A minibinder against a class I adenylate-forming enzyme family protein

We start with a 73-residue minibinder that lays its third strand alongside a strand of the target and rests its first helix on the neighbouring surface. The target is a class I adenylate-forming enzyme family protein from Microbacteriaceae, possibly just one domain of it.

Target sequence: MTTYGASETSGGCVYDGVPFDTVHAEVLDGELQLTGPMLAEGYLGDDERTAAVFTERDGRRWYRTGDAATIEDGRVRVSGRLDDVVVSGGEKVPLGAVERVVRELPGQDGAVVTRRASGEWGEVPVVVTERAVPLEVVRARVGDALGRAARPAVVLVVDRMPMLPSGKPDRRAVRALADPDA

Starting binder: MAEIEFYEKKNGDIVVELKDGGIPIIVTFPGEDDEEIRLRHRIEALEMIQRARNLLGLNSPYKVREKIEDDDE

Modelled complex:
């Protein structure tokens, strides 16, 4: 069973692509948006982020997921993060796909894939993990699955993943570890 | 006493590691033929380690050991 959810939706709200009875999903400008009684009120102490992420439309309050998706026959298919596609060596690399492949490696189910500026070739994927894994192993697996341009350029091993209070990785903090321009 | 150590693996990968007797922080970059890029990656790895240290609240004293080349004899 495939579950989609977030701390902003109080956990899982779409199961095998099908929203719960009280949850409505739409795709607006390629972005998956969700509405329903499960939505958080916002981000504590960050009204600008709250207003950017939670919008009003058609008399309903919508959560902008930042995920690219399509909906066919009432089923949601998430294709990756809208903000997590990098251009590396002239190719588009969906970081969500890279992360999924990395998380299949032994011990890497908590790994996070982010991005950093590369001085020569735009942006490159970076793996941040709590459990050591050789860079060559990661690059081989990702290269085989997604092609050479998708291969991570860095592995950063940390003793603790930056986490939101929700228990999800703090992806802004993770990016700040990896990316000097963030 | 914590130490930051620079070294290369046999496959050319550049590794920078913070060691303090506990859980290490490790950054690995792939090997590059261009020496300017290799130097830049060492510097960026050190900066990643410093950012990770700051985020995790690690304020203990440490030494930096930069062993990028063999000692002259």
């Amino acid at each position: 069973m495939t579950t989609y959810g977030a701390s902003e939706t109080s956990g899982g709200c779409v199961y095998d692509g099908v929203p719960f009875d009280t949850v409505h999903a739409e795709v607006l400008d390629g972005e998956l948006q969700l509405t329903g009684p499960m939505l958080a009120e916002g981000y504590l102490g960050d009204d600008e982020r709250t207003a950017a992420v939670f919008t009003e439309r058609d008399g309903r309050r919508w959560y902008r997921t930042g995920d690219a998706a399509t909906i066919e026959d009432g089923r949601v298919r998430v294709s990756g993060r809208l903000d997590d596609v990098v251009v590396s060596g002239g190719e588009k690399v969906p970081l969500g796909a890279v992360e999924r492949v990395v998380r299949e490696l032994p011990g890497q189910d908590g790994a996070v894939v982010t991005r950093r500026a590369s001085g020569e070739w735009g942006e490159v994927p970076v793996v941040v993990t709590e459990r050591a894994v050789p860079l060559e192993v990661v690059r081989a697996r990702v290269g085989d699955a997604l092609g050479r341009a998708a291969r991570p350029a860095v592995v950063l091993v940390v003793d603790r993943m930056p986490m939101l209070p929700s228990g999800k990785p703090d992806r802004r903090a993770v990016r700040a570890l990896a990316d000097p321009d963030a | 006493m914590a130490e930051i150590e620079f070294y290369e693996k046999k496959n050319g990968d550049i590794v920078v590691e913070l060691k303090d007797g506990g859980i290490p922080i490790i950054v690995t970059f792939p090997g590059e033929d261009d020496e300017e890029i290799r130097l830049r990656h060492r510097i960026e790895a050190l900066e990643m380690i410093q950012r990770a240290r700051n985020l995790l609240g690690l304020n203990s004293p440490y030494k930096v050991r930069e062993k990028i080349e063999d000692d002259d004899e």

Binder Ile26 and Thr28 make backbone hydrogen bonds with target Val157 and Val155, while the binder's helix meets target Arg116, Val154 and Leu177. Every structure and outcome here is computed, and none has been measured.

Variant 1. Our first swap is Arg51Met, in the binder's helix. The arginine lies against target Leu177 and Pro180 and hydrogen-bonds to the backbone of Ala176 and Leu177. The predicted outcome is a large loss of engagement. No reliable pose emerges, possibly because methionine lacks arginine's reach and polar tip.

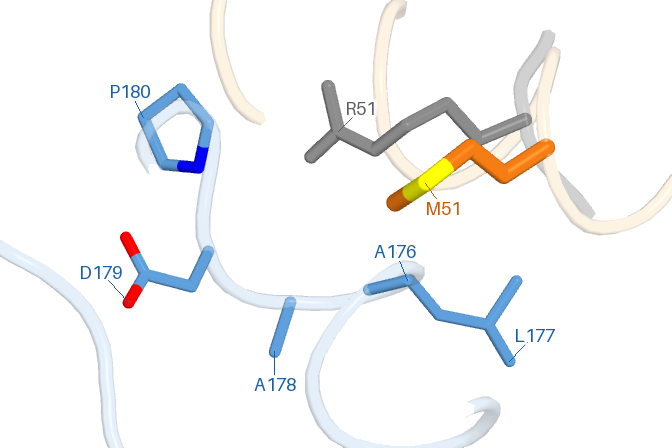
Arg51Met is laid onto the earlier pose near target Ala176, Leu177 and Pro180, with the old side chain gray, the new one orange and target residues blue. These views use one predicted model apiece and draw its polar contacts as dashes; some don't hold up in repeat predictions, and the text doesn't count them.

Variant 2. Phe29Leu changes a residue on the binder's third strand that rests on target Val154. Predicted affinity falls far below that of the best design so far, and the binder's placement becomes uncertain. The smaller leucine may cover this patch less fully.

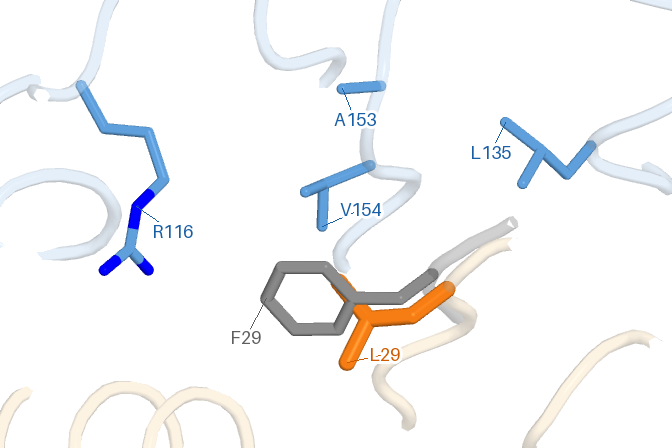
Phe29Leu is shown with target Arg116, Leu135, Ala153 and Val154.

Variant 3. Phe29Ile replaces the same ring over target Val154. Introducing it is expected to lower binding sharply, again without a dependable pose. Isoleucine is hydrophobic and suits strands, so the two swaps together suggest that the ring's size or flat shape matters.

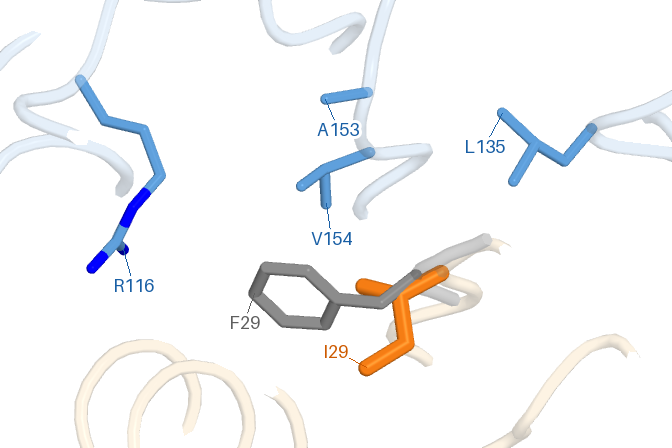
Phe29Ile is shown with target Arg116, Leu135, Ala153 and Val154.

Variant 4. Next comes Met48Glu, where the binder's helix touches target Val154 and Ala178. The binder is predicted to be much looser, and it cannot be placed with confidence. Burying a charge against these nonpolar side chains is probably costly.

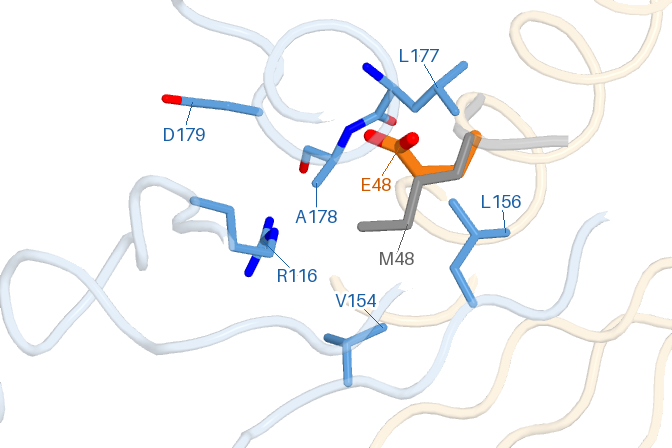
Met48Glu is overlaid on the earlier pose near target Arg116, Val154, Leu156 and Ala178.

Variant 5. Asn11Leu alters a binder loop residue that only grazes target Glu136. Modelled binding after the swap is far weaker, with no trustworthy pose. So faint a contact does not explain this, although the loop may need a backbone shape that asparagine adopts more easily.

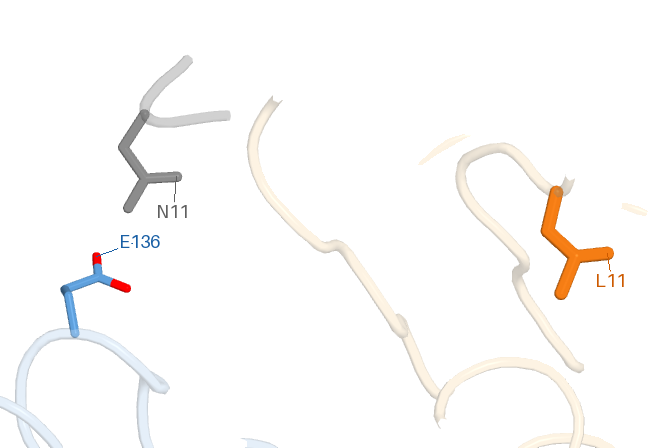
Asn11Leu is overlaid on the earlier pose beside target Glu136.

Variant 6. Glu44Leu replaces the binder helix residue that forms a salt bridge with target Arg116. This variant's computed affinity decreases steeply, and its position is unresolved. Leucine cannot pair with that positive charge, so the bridge likely helps locate the helix.

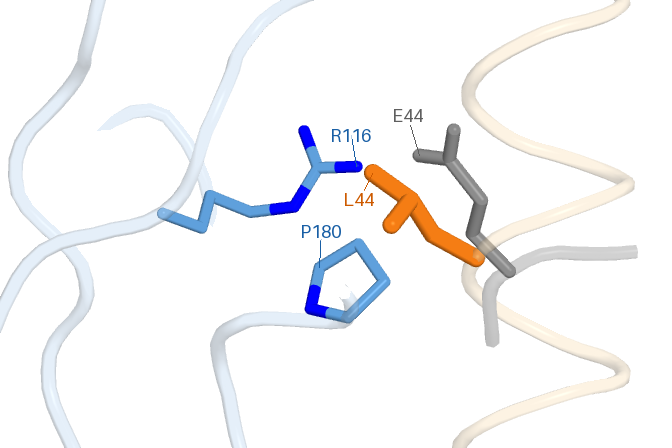
Glu44Leu is overlaid on the earlier pose near target Arg116 and Pro180.

Variant 7. Back on the binder's pairing strand, we have Ile26Glu. The isoleucine meets target Val157 through both backbone and side chain. The predicted result is a loss of engagement, with no clear docking arrangement. Glutamate could still offer its backbone, but is presumably a poorer neighbour for valine.

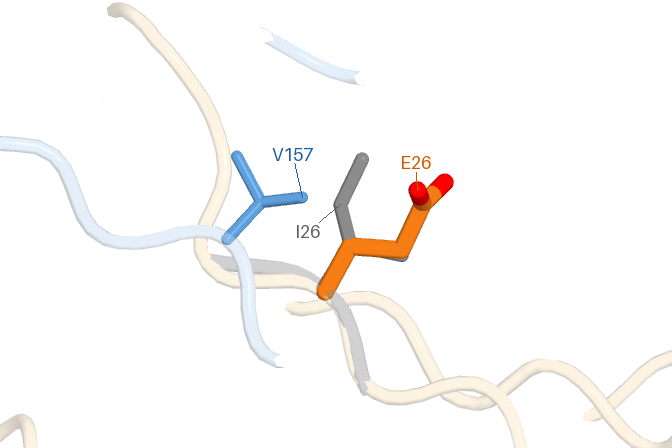
Ile26Glu is shown beside target Val157.

Variant 8. Leu56Asp changes a binder helix residue that leans on target Arg160 and hydrogen-bonds to it through its own backbone. Predicted affinity drops far below that of the best design so far, and no convincing pose appears. Although aspartate complements arginine's charge, leucine's nonpolar bulk and preference for helices may count for more.

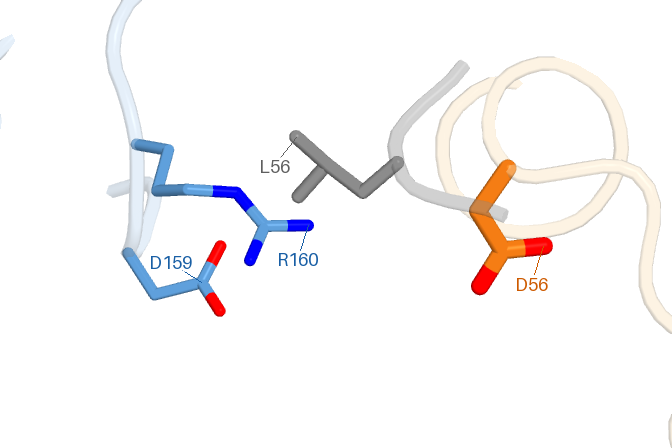
Leu56Asp is overlaid on the earlier pose near target Asp159 and Arg160.

Variant 9. Ile26Tyr returns to the binder residue paired with target Val157. Introducing it is expected to lower binding. Tyrosine keeps those contacts, reaches target Ala132 and hydrogen-bonds to the backbone of Val133. However, binder Pro30 loses touch with target Arg139, and binder Leu56 loses its hydrogen bond to target Arg160. Taken with the glutamate swap, this suggests that a compact, branched hydrophobic residue fits better.

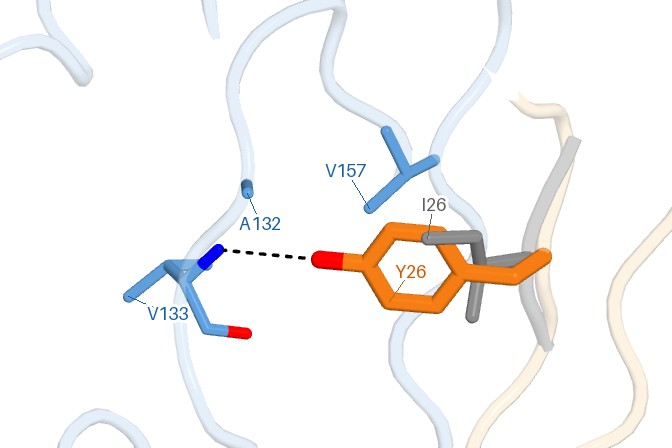
Ile26Tyr is shown with target Ala132, Val133 and Val157.

Variant 10. Still on the starting design, Leu55Tyr changes a helix residue touching target Ala173 and Leu177. The binder is predicted to be tighter, and this becomes the best design so far. Tyrosine keeps target Leu177 and trades Ala173 for Pro162. Aromatic rings often sit well against proline, which may outweigh the loss of binder Leu56's hydrogen bond to target Arg160.

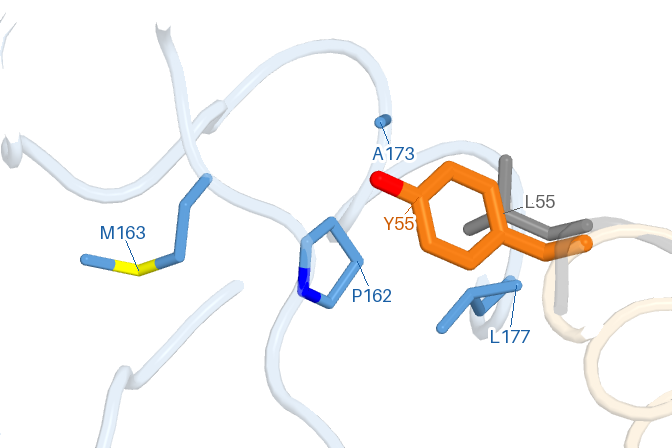
Leu55Tyr is shown with target Pro162, Met163, Ala173 and Leu177.

Variant 11. With Tyr55 in place, we add Pro24Lys on the binder's third strand, where proline just brushes target Val157, Val158 and Asp159. Modelled binding is stronger, and we carry the swap forward. The backbone of Lys24 now hydrogen-bonds to target Asp159. Proline has no amide hydrogen and fits strands poorly, so the gain may owe more to its removal than to lysine's charge.

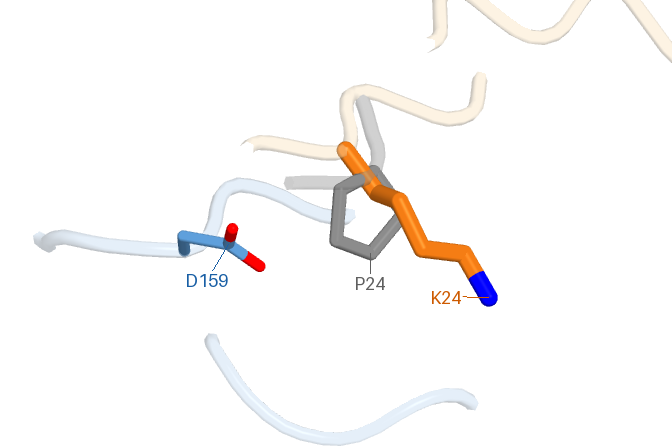
Pro24Lys is shown beside target Asp159.

Variant 12. Arg51Leu revisits the binder's helix, where the arginine now rests on target Leu177 and Pro180 without its earlier hydrogen bonds. The variant's computed affinity decreases greatly, and its pose is uncertain. As with methionine, a hydrophobic replacement seems insufficient, and arginine's length or charge may matter beyond those bonds.

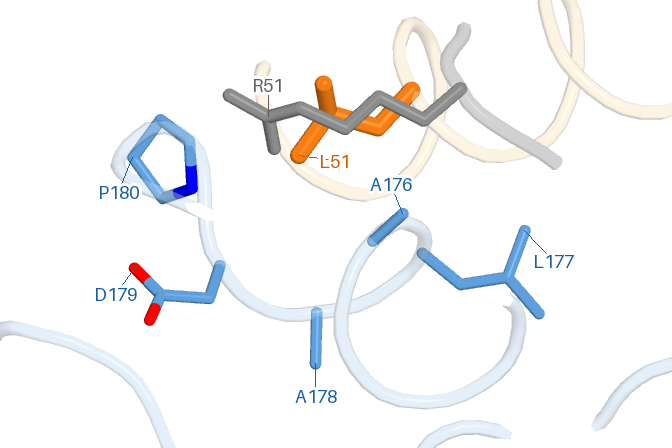
Arg51Leu is shown with target Ala176 through Pro180.

Variant 13. Lys9Asn, on the binder's first strand, replaces the salt-bridge partner of target Glu136. The predicted outcome is essentially no change, so we keep lysine. Asn9 makes no lasting target contact, but binder Asn11 settles against Glu136. Either the bridge contributes little or this new contact compensates.

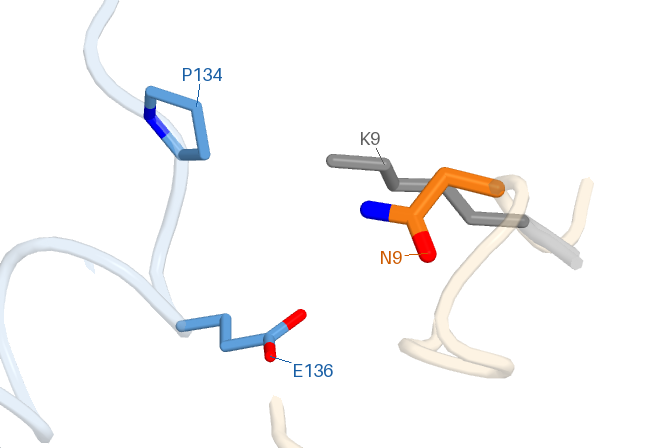
Lys9Asn is shown with target Pro134 and Glu136.

Variant 14. Pro30Ala lies in the loop just past the binder's pairing strand, where proline touches target Leu135. Predicted affinity rises above that of the best design so far, and the swap stays. Alanine instead contacts target Arg139 and Ala153 and pairs its backbone with Ala153, while binder Met48 gains target Leu156. Freeing the backbone amide probably extends the strand pairing.

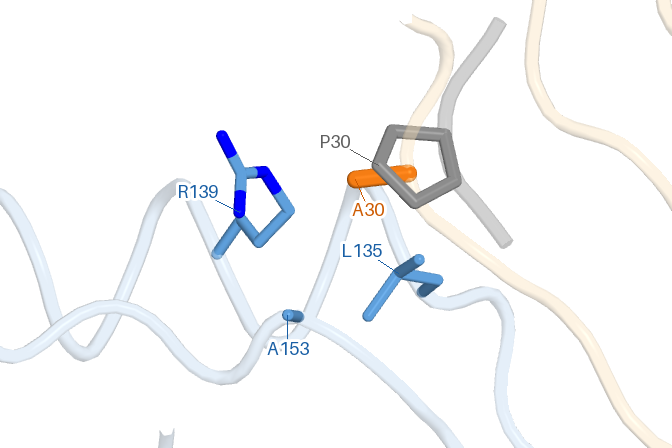
Pro30Ala is shown with target Leu135, Arg139 and Ala153.

Variant 15. Ala52Leu changes a binder helix residue in only glancing contact with target Val158 and Leu177. Introducing it is expected to lower binding severely. The binder takes a different pose, in which Leu52 has no consistent target contact. There may be too little room for leucine in the original arrangement.

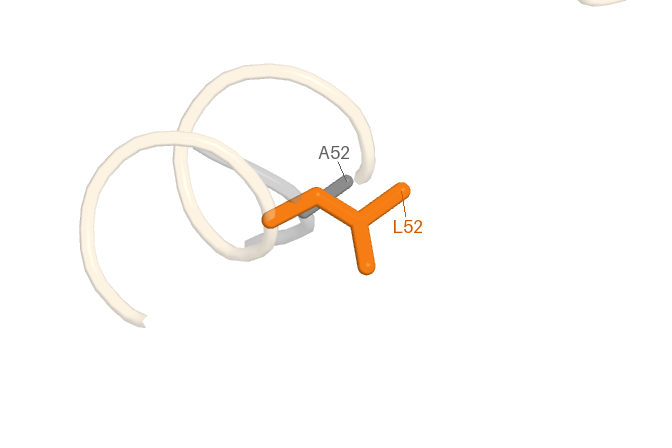
Ala52Leu is shown with the earlier binder superimposed on the variant and no target residues drawn.

Variant 16. We try Arg51Leu on the design that now includes Ala30. Here the arginine touches target Leu177 and hydrogen-bonds to the backbone of Ala176 and Leu177, but also sits near the like charge of target Arg116. The binder is predicted to be far looser. Its pose shifts, Leu51 finds no stable partner, and binder Ala30 stops packing against target Ala153. Arginine's contacts apparently outweigh any repulsion.

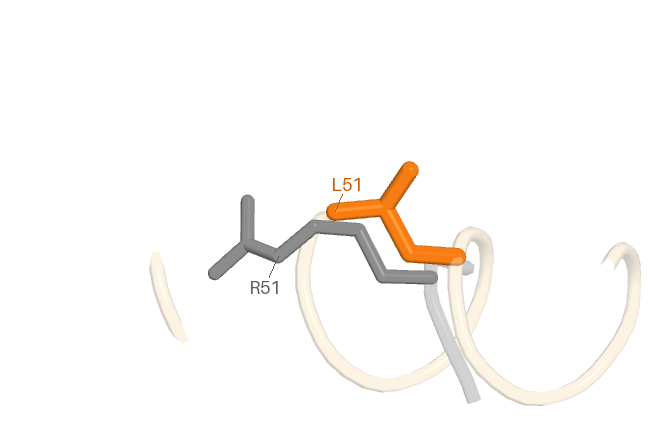
Arg51Leu is shown with the earlier binder superimposed on the variant and no target residues drawn.

The best design overall combines Leu55Tyr, Pro24Lys and Pro30Ala. It has a confidently modelled interface and is predicted to bind far better than the start.

Final binder: MAEIEFYEKKNGDIVVELKDGGIKIIVTFAGEDDEEIRLRHRIEALEMIQRARNYLGLNSPYKVREKIEDDDE

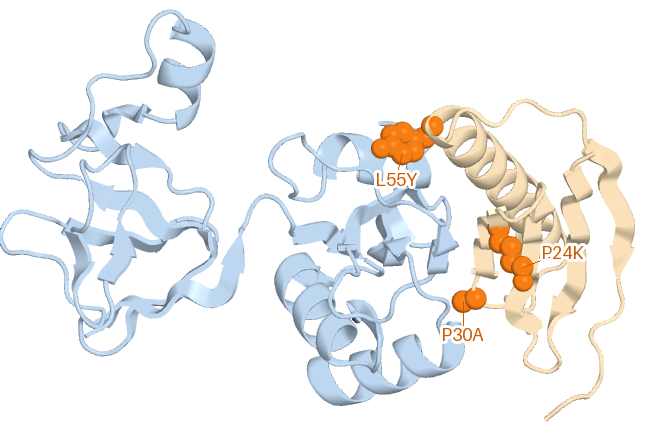
The whole final complex shows the target in pale blue and the binder in pale orange, with the side chains of Lys24, Ala30 and Tyr55 as orange spheres.

So what does this target want? The predictions favor a binder strand whose backbone can hydrogen-bond along target Ala153 to Asp159, using binder positions 24, 26, 28 and 30, with no proline at either end. On that strand they prefer branched Ile26 against target Val157 and aromatic Phe29 against target Val154 and Arg116.

On the binder's helix, they favor acidic Glu44 for target Arg116, nonpolar Met48 for the patch around Val154, long, charged Arg51 for Ala176 and Leu177, aromatic Tyr55 for Pro162, and nonpolar Leu56 beside Arg160. Binder Ile37 and Arg40 also meet target Glu120 in the final model, though neither is tested, while the salt bridge from binder Lys9 looks dispensable. The predictions argue against acidic side chains at binder positions 26, 48 and 56, hydrophobic replacements for Asn11, Glu44 or Arg51, and added bulk at Ala52.